The target is a bacterial transcriptional regulator of the PadR family.

Target sequence: MFAKDSGLLQGTLELLVLKTLSWGPMHGYGIASWIETATGDVLRVEEGSLYPALYRMTRKGWITGAWGTSENNRKAKFYALTPDGRREYQEQTTGWQRFAAAVNQAVTSTTAPSWAR

Starting nanobody, numbered sequentially along the chain: QVQLVESGGGSVQAGGSLRLSCAASGSVSSVKVVGWFRQAPGKEREGVAALYIIFGIPYYANSVKGRFTVSLDNAKNTVYLQMNSLKPEDTALYYCAAGKSESGFLGNLSAVDYWGQGTQVTVSA

This is the structural model for those sequences.
């Protein structure tokens, strides 16, 4: 993981988990794999980060877990969005989009502050 | 093997409702997800609704969310699709579908293990 162990990645990981599960249930390895592929391997999702996030999200009632059958006909623990989780996904997506746009506006600004003139 | 037989298709005016049924028979205990796909003329077959049996939680395509409801009567091994507020763009051949895995059903036609023969739904303006 090229980012520090910090709360900064924790909130982003939860949003990406919600996004992954918005298409359907998935087991932990499948969730990690999608996040890594979708971000061009910029974000690496390790077991030490993912499973604590899944535990917290389950306690918050956003996702629920159950043993199911993988595409290889083997048992795996699948996670699915609850109705609360779908609402949370929509809210966090909107909040992230607004936040990211604001940060990008500041970073790409060519207007110098008055004190730097 | 699982057999899926759809019924309930037909013609209706925009704004109307239809209820599709799909009777499942055979080795139905192996089925982990059931649902509906549709194919309009000249278009790719697309996922409409799924019900993951172990979770009891439905998933819907964005185009039908709030208008369609998928359900299952386990005692009758029958899957339903209640279609309300129908639009001309809902016109398609509707297929009942089932999968033996929880992975990738609506977004991946290859994840579907069993298909019905389809029932036509036509929505006139």
């Amino acid at each position: 993981m090229f980012a520090k162990d910090s709360g900064l990645l924790q909130g982003t990981l939860e949003l990406l988990v919600l996004k992954t599960l918005s298409w359907g249930p998935m087991h932990g390895y499948g969730i990690a794999s999608w996040i890594e592929t979708a971000t061009g391997d910029v974000l690496r999702v390790e077991e030490g980060s993912l499973y604590p996030a899944l535990y917290r999200m389950t306690r918050k009632g956003w996702i629920t877990g159950a043993w199911g059958t993988s595409e290889n006909n083997r048992k795996a623990k699948f996670y699915a969005l609850t109705p609360d989780g779908r609402r949370e996904y929509q809210e966090q997506t909107t909040g992230w989009q607004r936040f990211a746009a604001a940060v990008n506006q500041a970073v790409t600004s060519t207007t110098a502050p008055s004190w730097a003139r | 093997q699982v057999q899926l037989v759809e019924s309930g298709g037909g013609s209706v005016q925009a704004g109307g409702s239809l209820r599709l049924s799909c009777a499942a028979s055979g080795s139905v205990s192996s089925v982990k997800v059931v649902g509906w796909f549709r194919q309009a003329p000249g278009k790719e077959r697309e996922g409409v609704a799924a019900l993951y049996i172990i979770f009891g939680i439905p998933y819907y395509a964005n185009s039908v969310k709030g208008r369609f409801t998928v359900s299952l009567d386990n005692a009758k091994n029958t899957v339903y699709l209640q279609m309300n507020s129908l639009k001309p763009e809902d016109t398609a051949l509707y297929y009942c579908a089932a999968g033996k895995s929880e992975s990738g059903f609506l977004g991946n036609l290859s994840a579907v293990d069993y298909w019905g023969q389809g029932t036509q739904v036509t929505v006139s303006a």

All structures and binding effects here come from computational prediction, not from experiments.

The first mutant changes I to A at position 54 and N to S at position 108. I54, in CDR2, packs on target A66, while N108, in CDR3, has no stable contact. The pair is predicted to bind better and becomes the baseline. A54 only grazes target A66 and W67, and S108 makes no lasting contact either. A smaller side chain may sit more easily against this target strand, though neither mutation is tested alone.

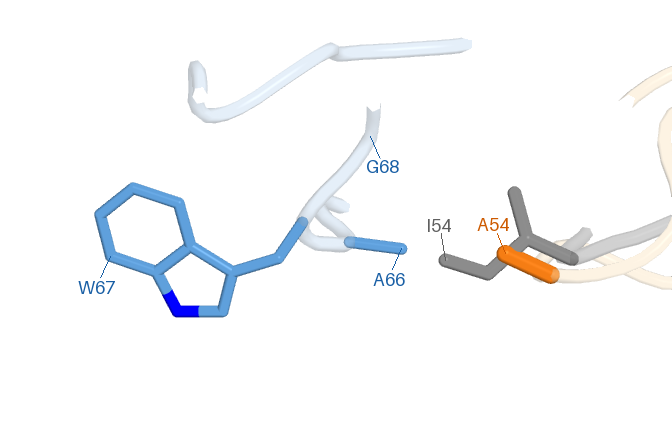
I54A near target A66, W67 and G68, with the old side chain gray, the new one orange and target residues blue. Dashes in these pictures mark polar contacts in a single prediction; the text counts only contacts that most of the models share.

Next come K to R at position 32, in CDR1, and Y to F at position 59, in CDR2. K32 packs on target T69. Y59 hydrogen-bonds to the backbone of target L21 and L81 and lies against S22 through P25. The target is predicted to associate less readily with this mutant than with the baseline. R32 hydrogen-bonds to the target's W67 backbone, F59 keeps only G24 and P25, and binder E102 loses some strand contacts. The missing tyrosine hydroxyl is a plausible cause, but R32 may contribute.

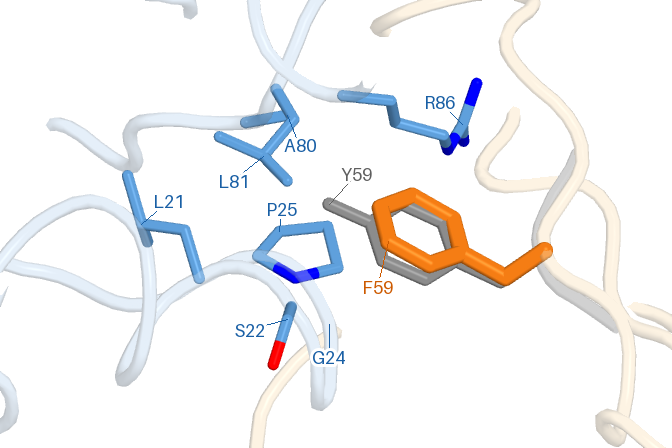
Y59F among target L21, S22, G24, P25, L81 and R86.

F to E at position 55 alters a CDR2 residue that covers target P25, T64 to A66 and F78 to A80. The binder with F55E is predicted to fall far short of the baseline, and no reliable complex emerges. Burying a carboxylate on this largely nonpolar patch probably costs too much.

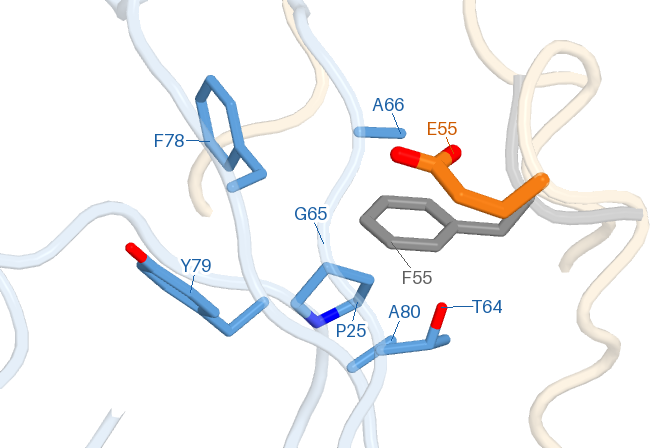
F55E laid onto the baseline pose, near target P25, A66, F78 and A80.

Another mutant combines Y to H at position 52 with G to K at position 104. Y52, in CDR2, rests on target P25, and G104, in CDR3, brushes M26. Here the prediction is much weaker binding, with no trustworthy placement. Histidine may be a poorer partner for proline, or lysine may crowd a spot that needs glycine; the pair cannot separate these explanations.

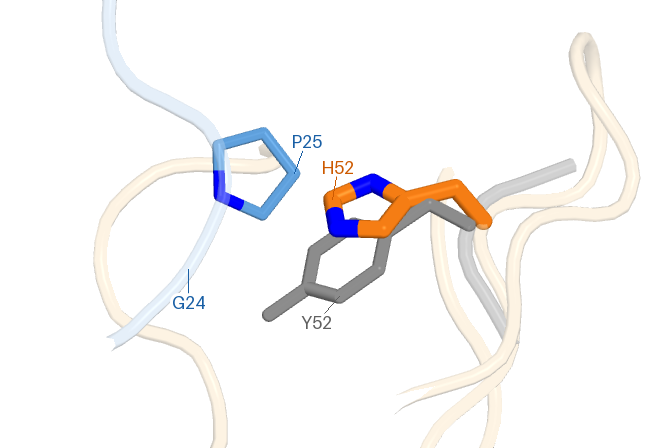
Y52H laid onto the baseline pose, beside target G24 and P25.

In CDR3, S to Y at position 101 comes with S to M at position 103. S101 hydrogen-bonds to the backbone of target T69, S70 and E71, while S103 hydrogen-bonds to and packs on E71. Modelled association is far poorer than the baseline's, and the binding geometry is uncertain. Bulky replacements plausibly disrupt the close polar contacts that the serines make.

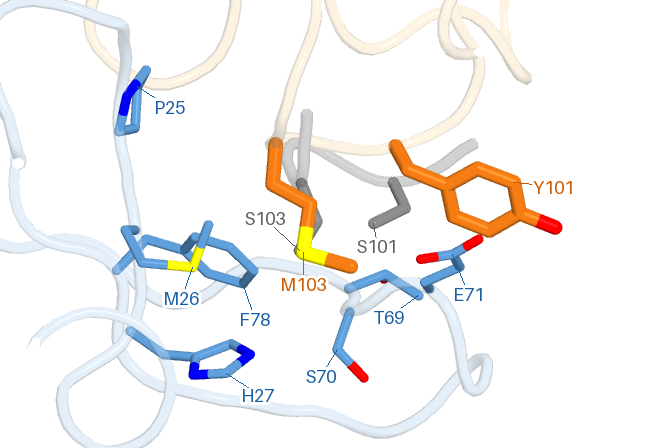
S101Y and S103M near target M26, H27, T69, S70 and E71.

I to H at position 57 is paired with E to R at position 102. I57, in CDR2, lightly contacts target T64, A80 and L81. E102 packs on target G68 and F78 and hydrogen-bonds to the T69 backbone, partly through its own backbone. This binder is predicted to underperform the baseline badly and finds no convincing pose. The long, positive arginine could disturb the strand pairing, or histidine could suit its mostly nonpolar surroundings poorly.

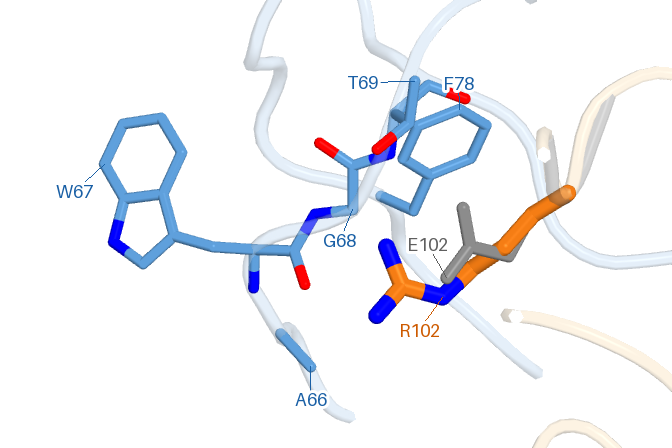
E102R laid onto the baseline pose, near target W67, G68, T69 and F78.

S to N at position 103 changes only the serine that hydrogen-bonds to target E71. This mutant is predicted to bind much worse, and the model cannot place it with confidence. Asparagine can also donate hydrogen bonds, so polarity alone seems insufficient; serine's small size probably matters.

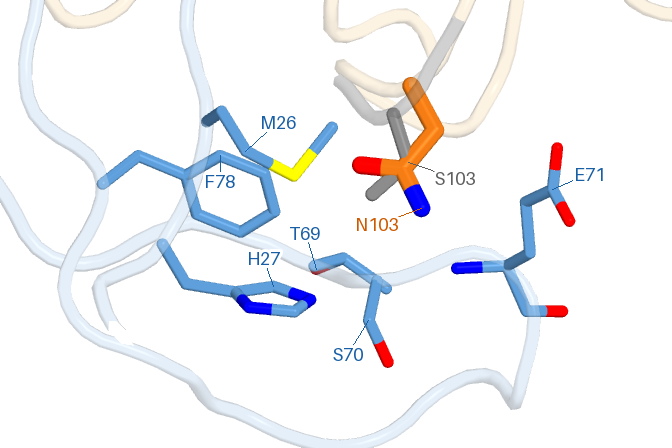
S103N near target M26, H27, E71 and F78.

Y to F at position 52 removes the hydroxyl from the ring lying on target P25. The target is expected to associate about as readily with this mutant as with the baseline, which keeps Y52. F52 still packs on P25, suggesting that the ring does the work.

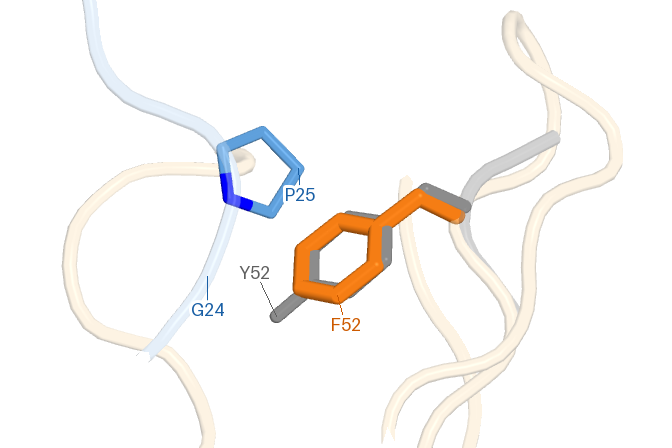
Y52F beside target G24 and P25.

P to L at position 58 replaces a CDR2 proline that just reaches target R86. The binder with P58L trails the baseline by a wide predicted margin. L58 has no persistent target contact, and binder E102 loses its packing on target G68 and its backbone pairing with T69. Local contacts do not explain this; proline may hold the binder's backbone in a useful shape.

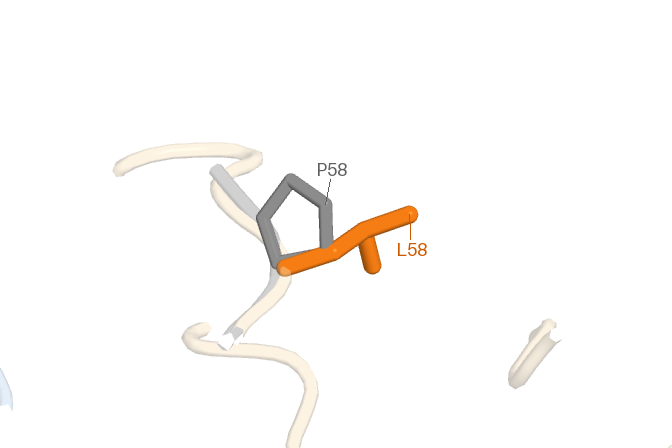
P58L, with no target residue close enough to be drawn.

A to L at position 54 enlarges the side chain that skims target A66 and W67. Predicted binding is worse. L54 packs on A66, as the original isoleucine did, but binder E102 loses a hydrogen bond to the target's T69 backbone. Together with the first mutant, this suggests that bulk here interferes with the fit along the strand.

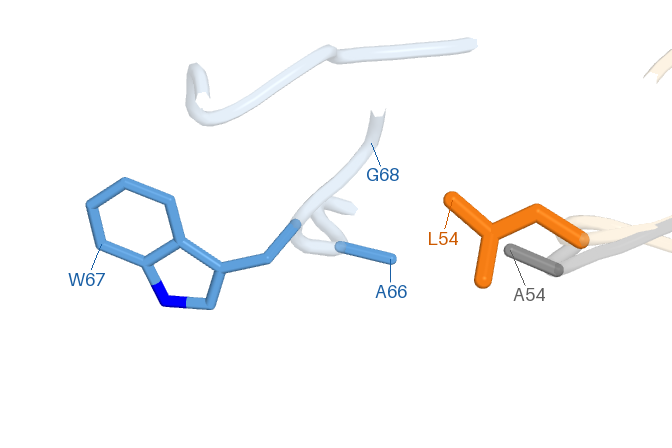
A54L near target A66, W67 and G68.

Y to K at position 59 swaps out the tyrosine that bonds to the backbone of target L21 and L81 and packs around P25. The target is predicted to associate far less readily with this mutant, and no dependable pose is found. Lysine lacks both ring and hydroxyl, and would bring positive charge near target R86. Along with the F59 mutant, this points to a need for the whole tyrosine.

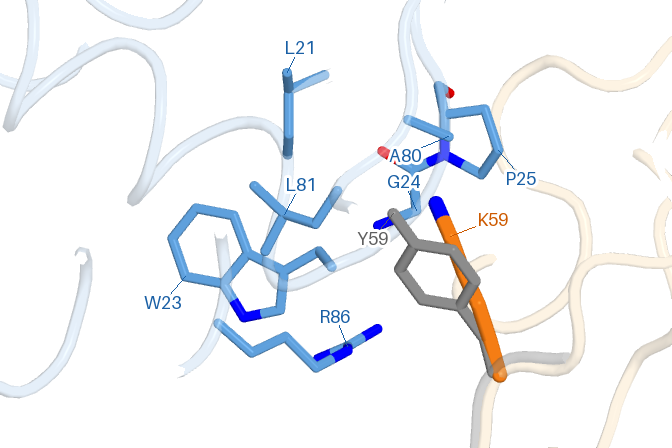
Y59K laid onto the baseline pose, near target L21, W23, P25, L81 and R86.

Y to L at position 52 puts an aliphatic side chain in place of the ring on target P25. The binder with Y52L is computed to be far weaker than the baseline, with its placement unresolved. Since phenylalanine is tolerated, the proline seems to need a flat aromatic face rather than just a hydrophobic neighbor.

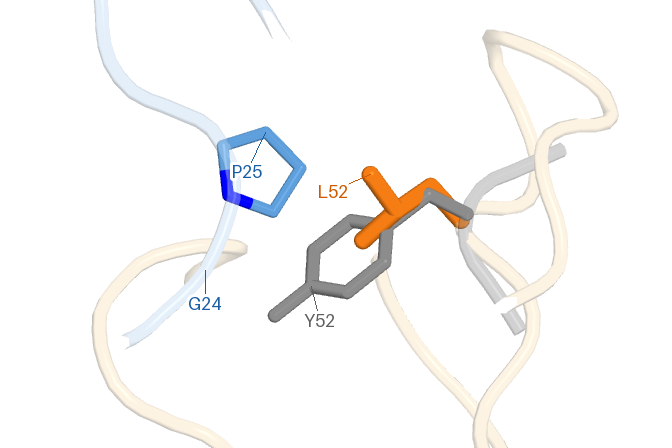
Y52L beside target G24 and P25.

S to N at position 101 alters the serine that bonds to the backbone of target T69 through E71. The model predicts much worse binding. N101 packs on T69 and S70 without those hydrogen bonds, and binder K32 loses contact with T69. The amide apparently cannot reproduce the geometry of serine's short hydroxyl.

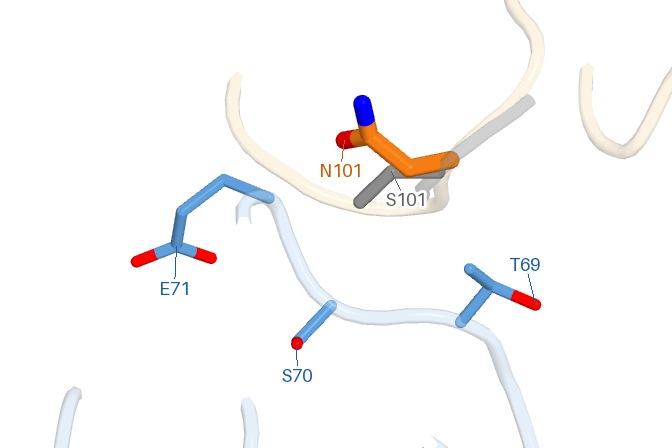
S101N near target T69, S70 and E71.

F to L at position 55 changes the ring spanning target P25, T64 to A66 and F78 to A80. The target is predicted to associate more readily with this mutant, which becomes the baseline. L55 keeps these contacts except Y79, while binder I57 now packs on target T64 and A80, and binder Y59 reaches A80. Unlike glutamate, leucine keeps the patch nonpolar, and its smaller size may let its neighbors settle closer.

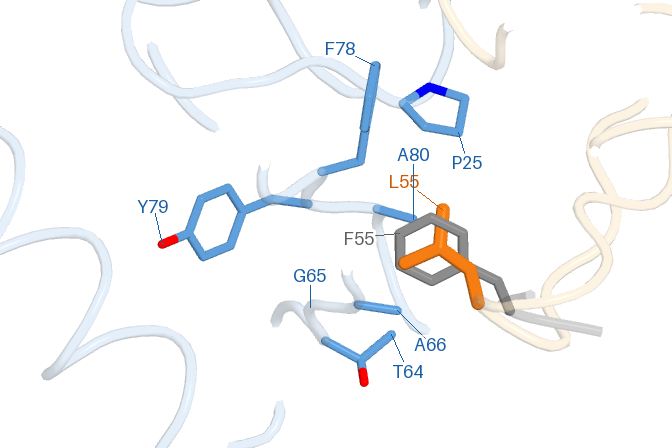
F55L against target P25, T64, A66, F78 and A80.

S to Q at position 101 is combined with E to N at position 102. S101 bonds to the target backbone from T69 to E71, and E102 pairs with T69 and packs on G68 and F78. This binder is predicted to underperform the baseline. N102 retains the glutamate's contacts. Q101 packs on target S70 and E71 and bonds to N73, but the serine's backbone bonds are gone, as is binder K32's contact with T69. That resembles S101N and suggests position 101 is responsible, although the mutations are not separated.

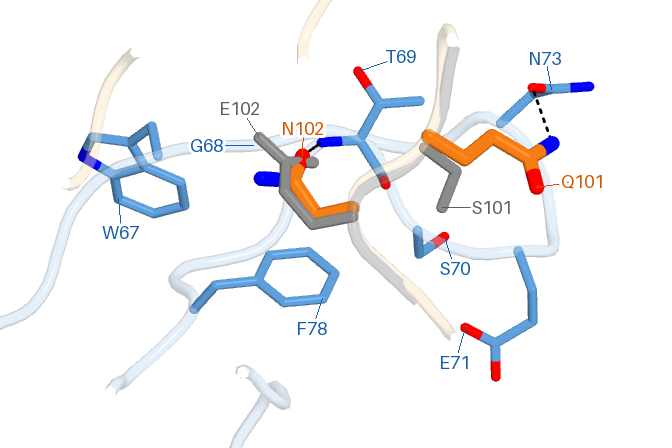
S101Q and E102N near target G68, T69, S70, E71, N73 and F78.

The best design carries I54A, F55L and N108S. It has a confidently modelled interface and is predicted to bind far better than the starting nanobody.

Final sequence: QVQLVESGGGSVQAGGSLRLSCAASGSVSSVKVVGWFRQAPGKEREGVAALYIALGIPYYANSVKGRFTVSLDNAKNTVYLQMNSLKPEDTALYYCAAGKSESGFLGSLSAVDYWGQGTQVTVSA

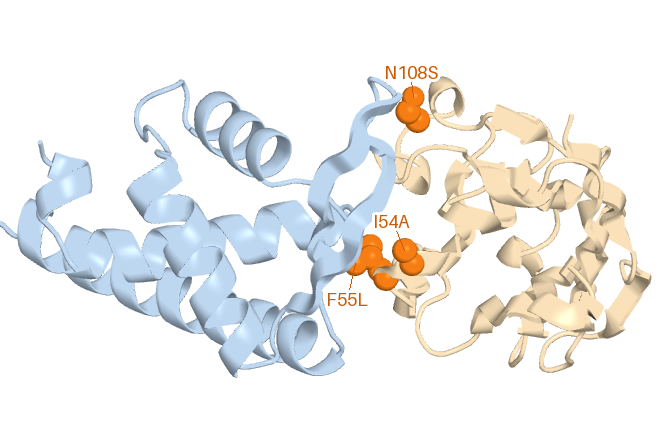
The final complex, target pale blue and binder pale orange, with side chains that differ from the start as orange spheres.

The predictions favor a binder that covers the target's P25, T64, A66, F78 and A80 with snug, uncharged side chains. In CDR2, that means tyrosine or phenylalanine at 52, a small residue such as alanine at 54, leucine at 55 with I57 alongside, and proline at 58. Tyrosine at 59 supplies both packing and hydrogen bonds to the target backbone at L21 and L81.

Along target G68 to E71, the predictions favor serines at binder positions 101 and 103, flanking a residue at 102 that pairs with the T69 backbone. Glutamate serves there, and asparagine makes the same contacts. The changes to avoid are charge at 55 or 59, loss of the ring at 52, bulk at 54, leucine in place of P58, and larger side chains in place of either serine.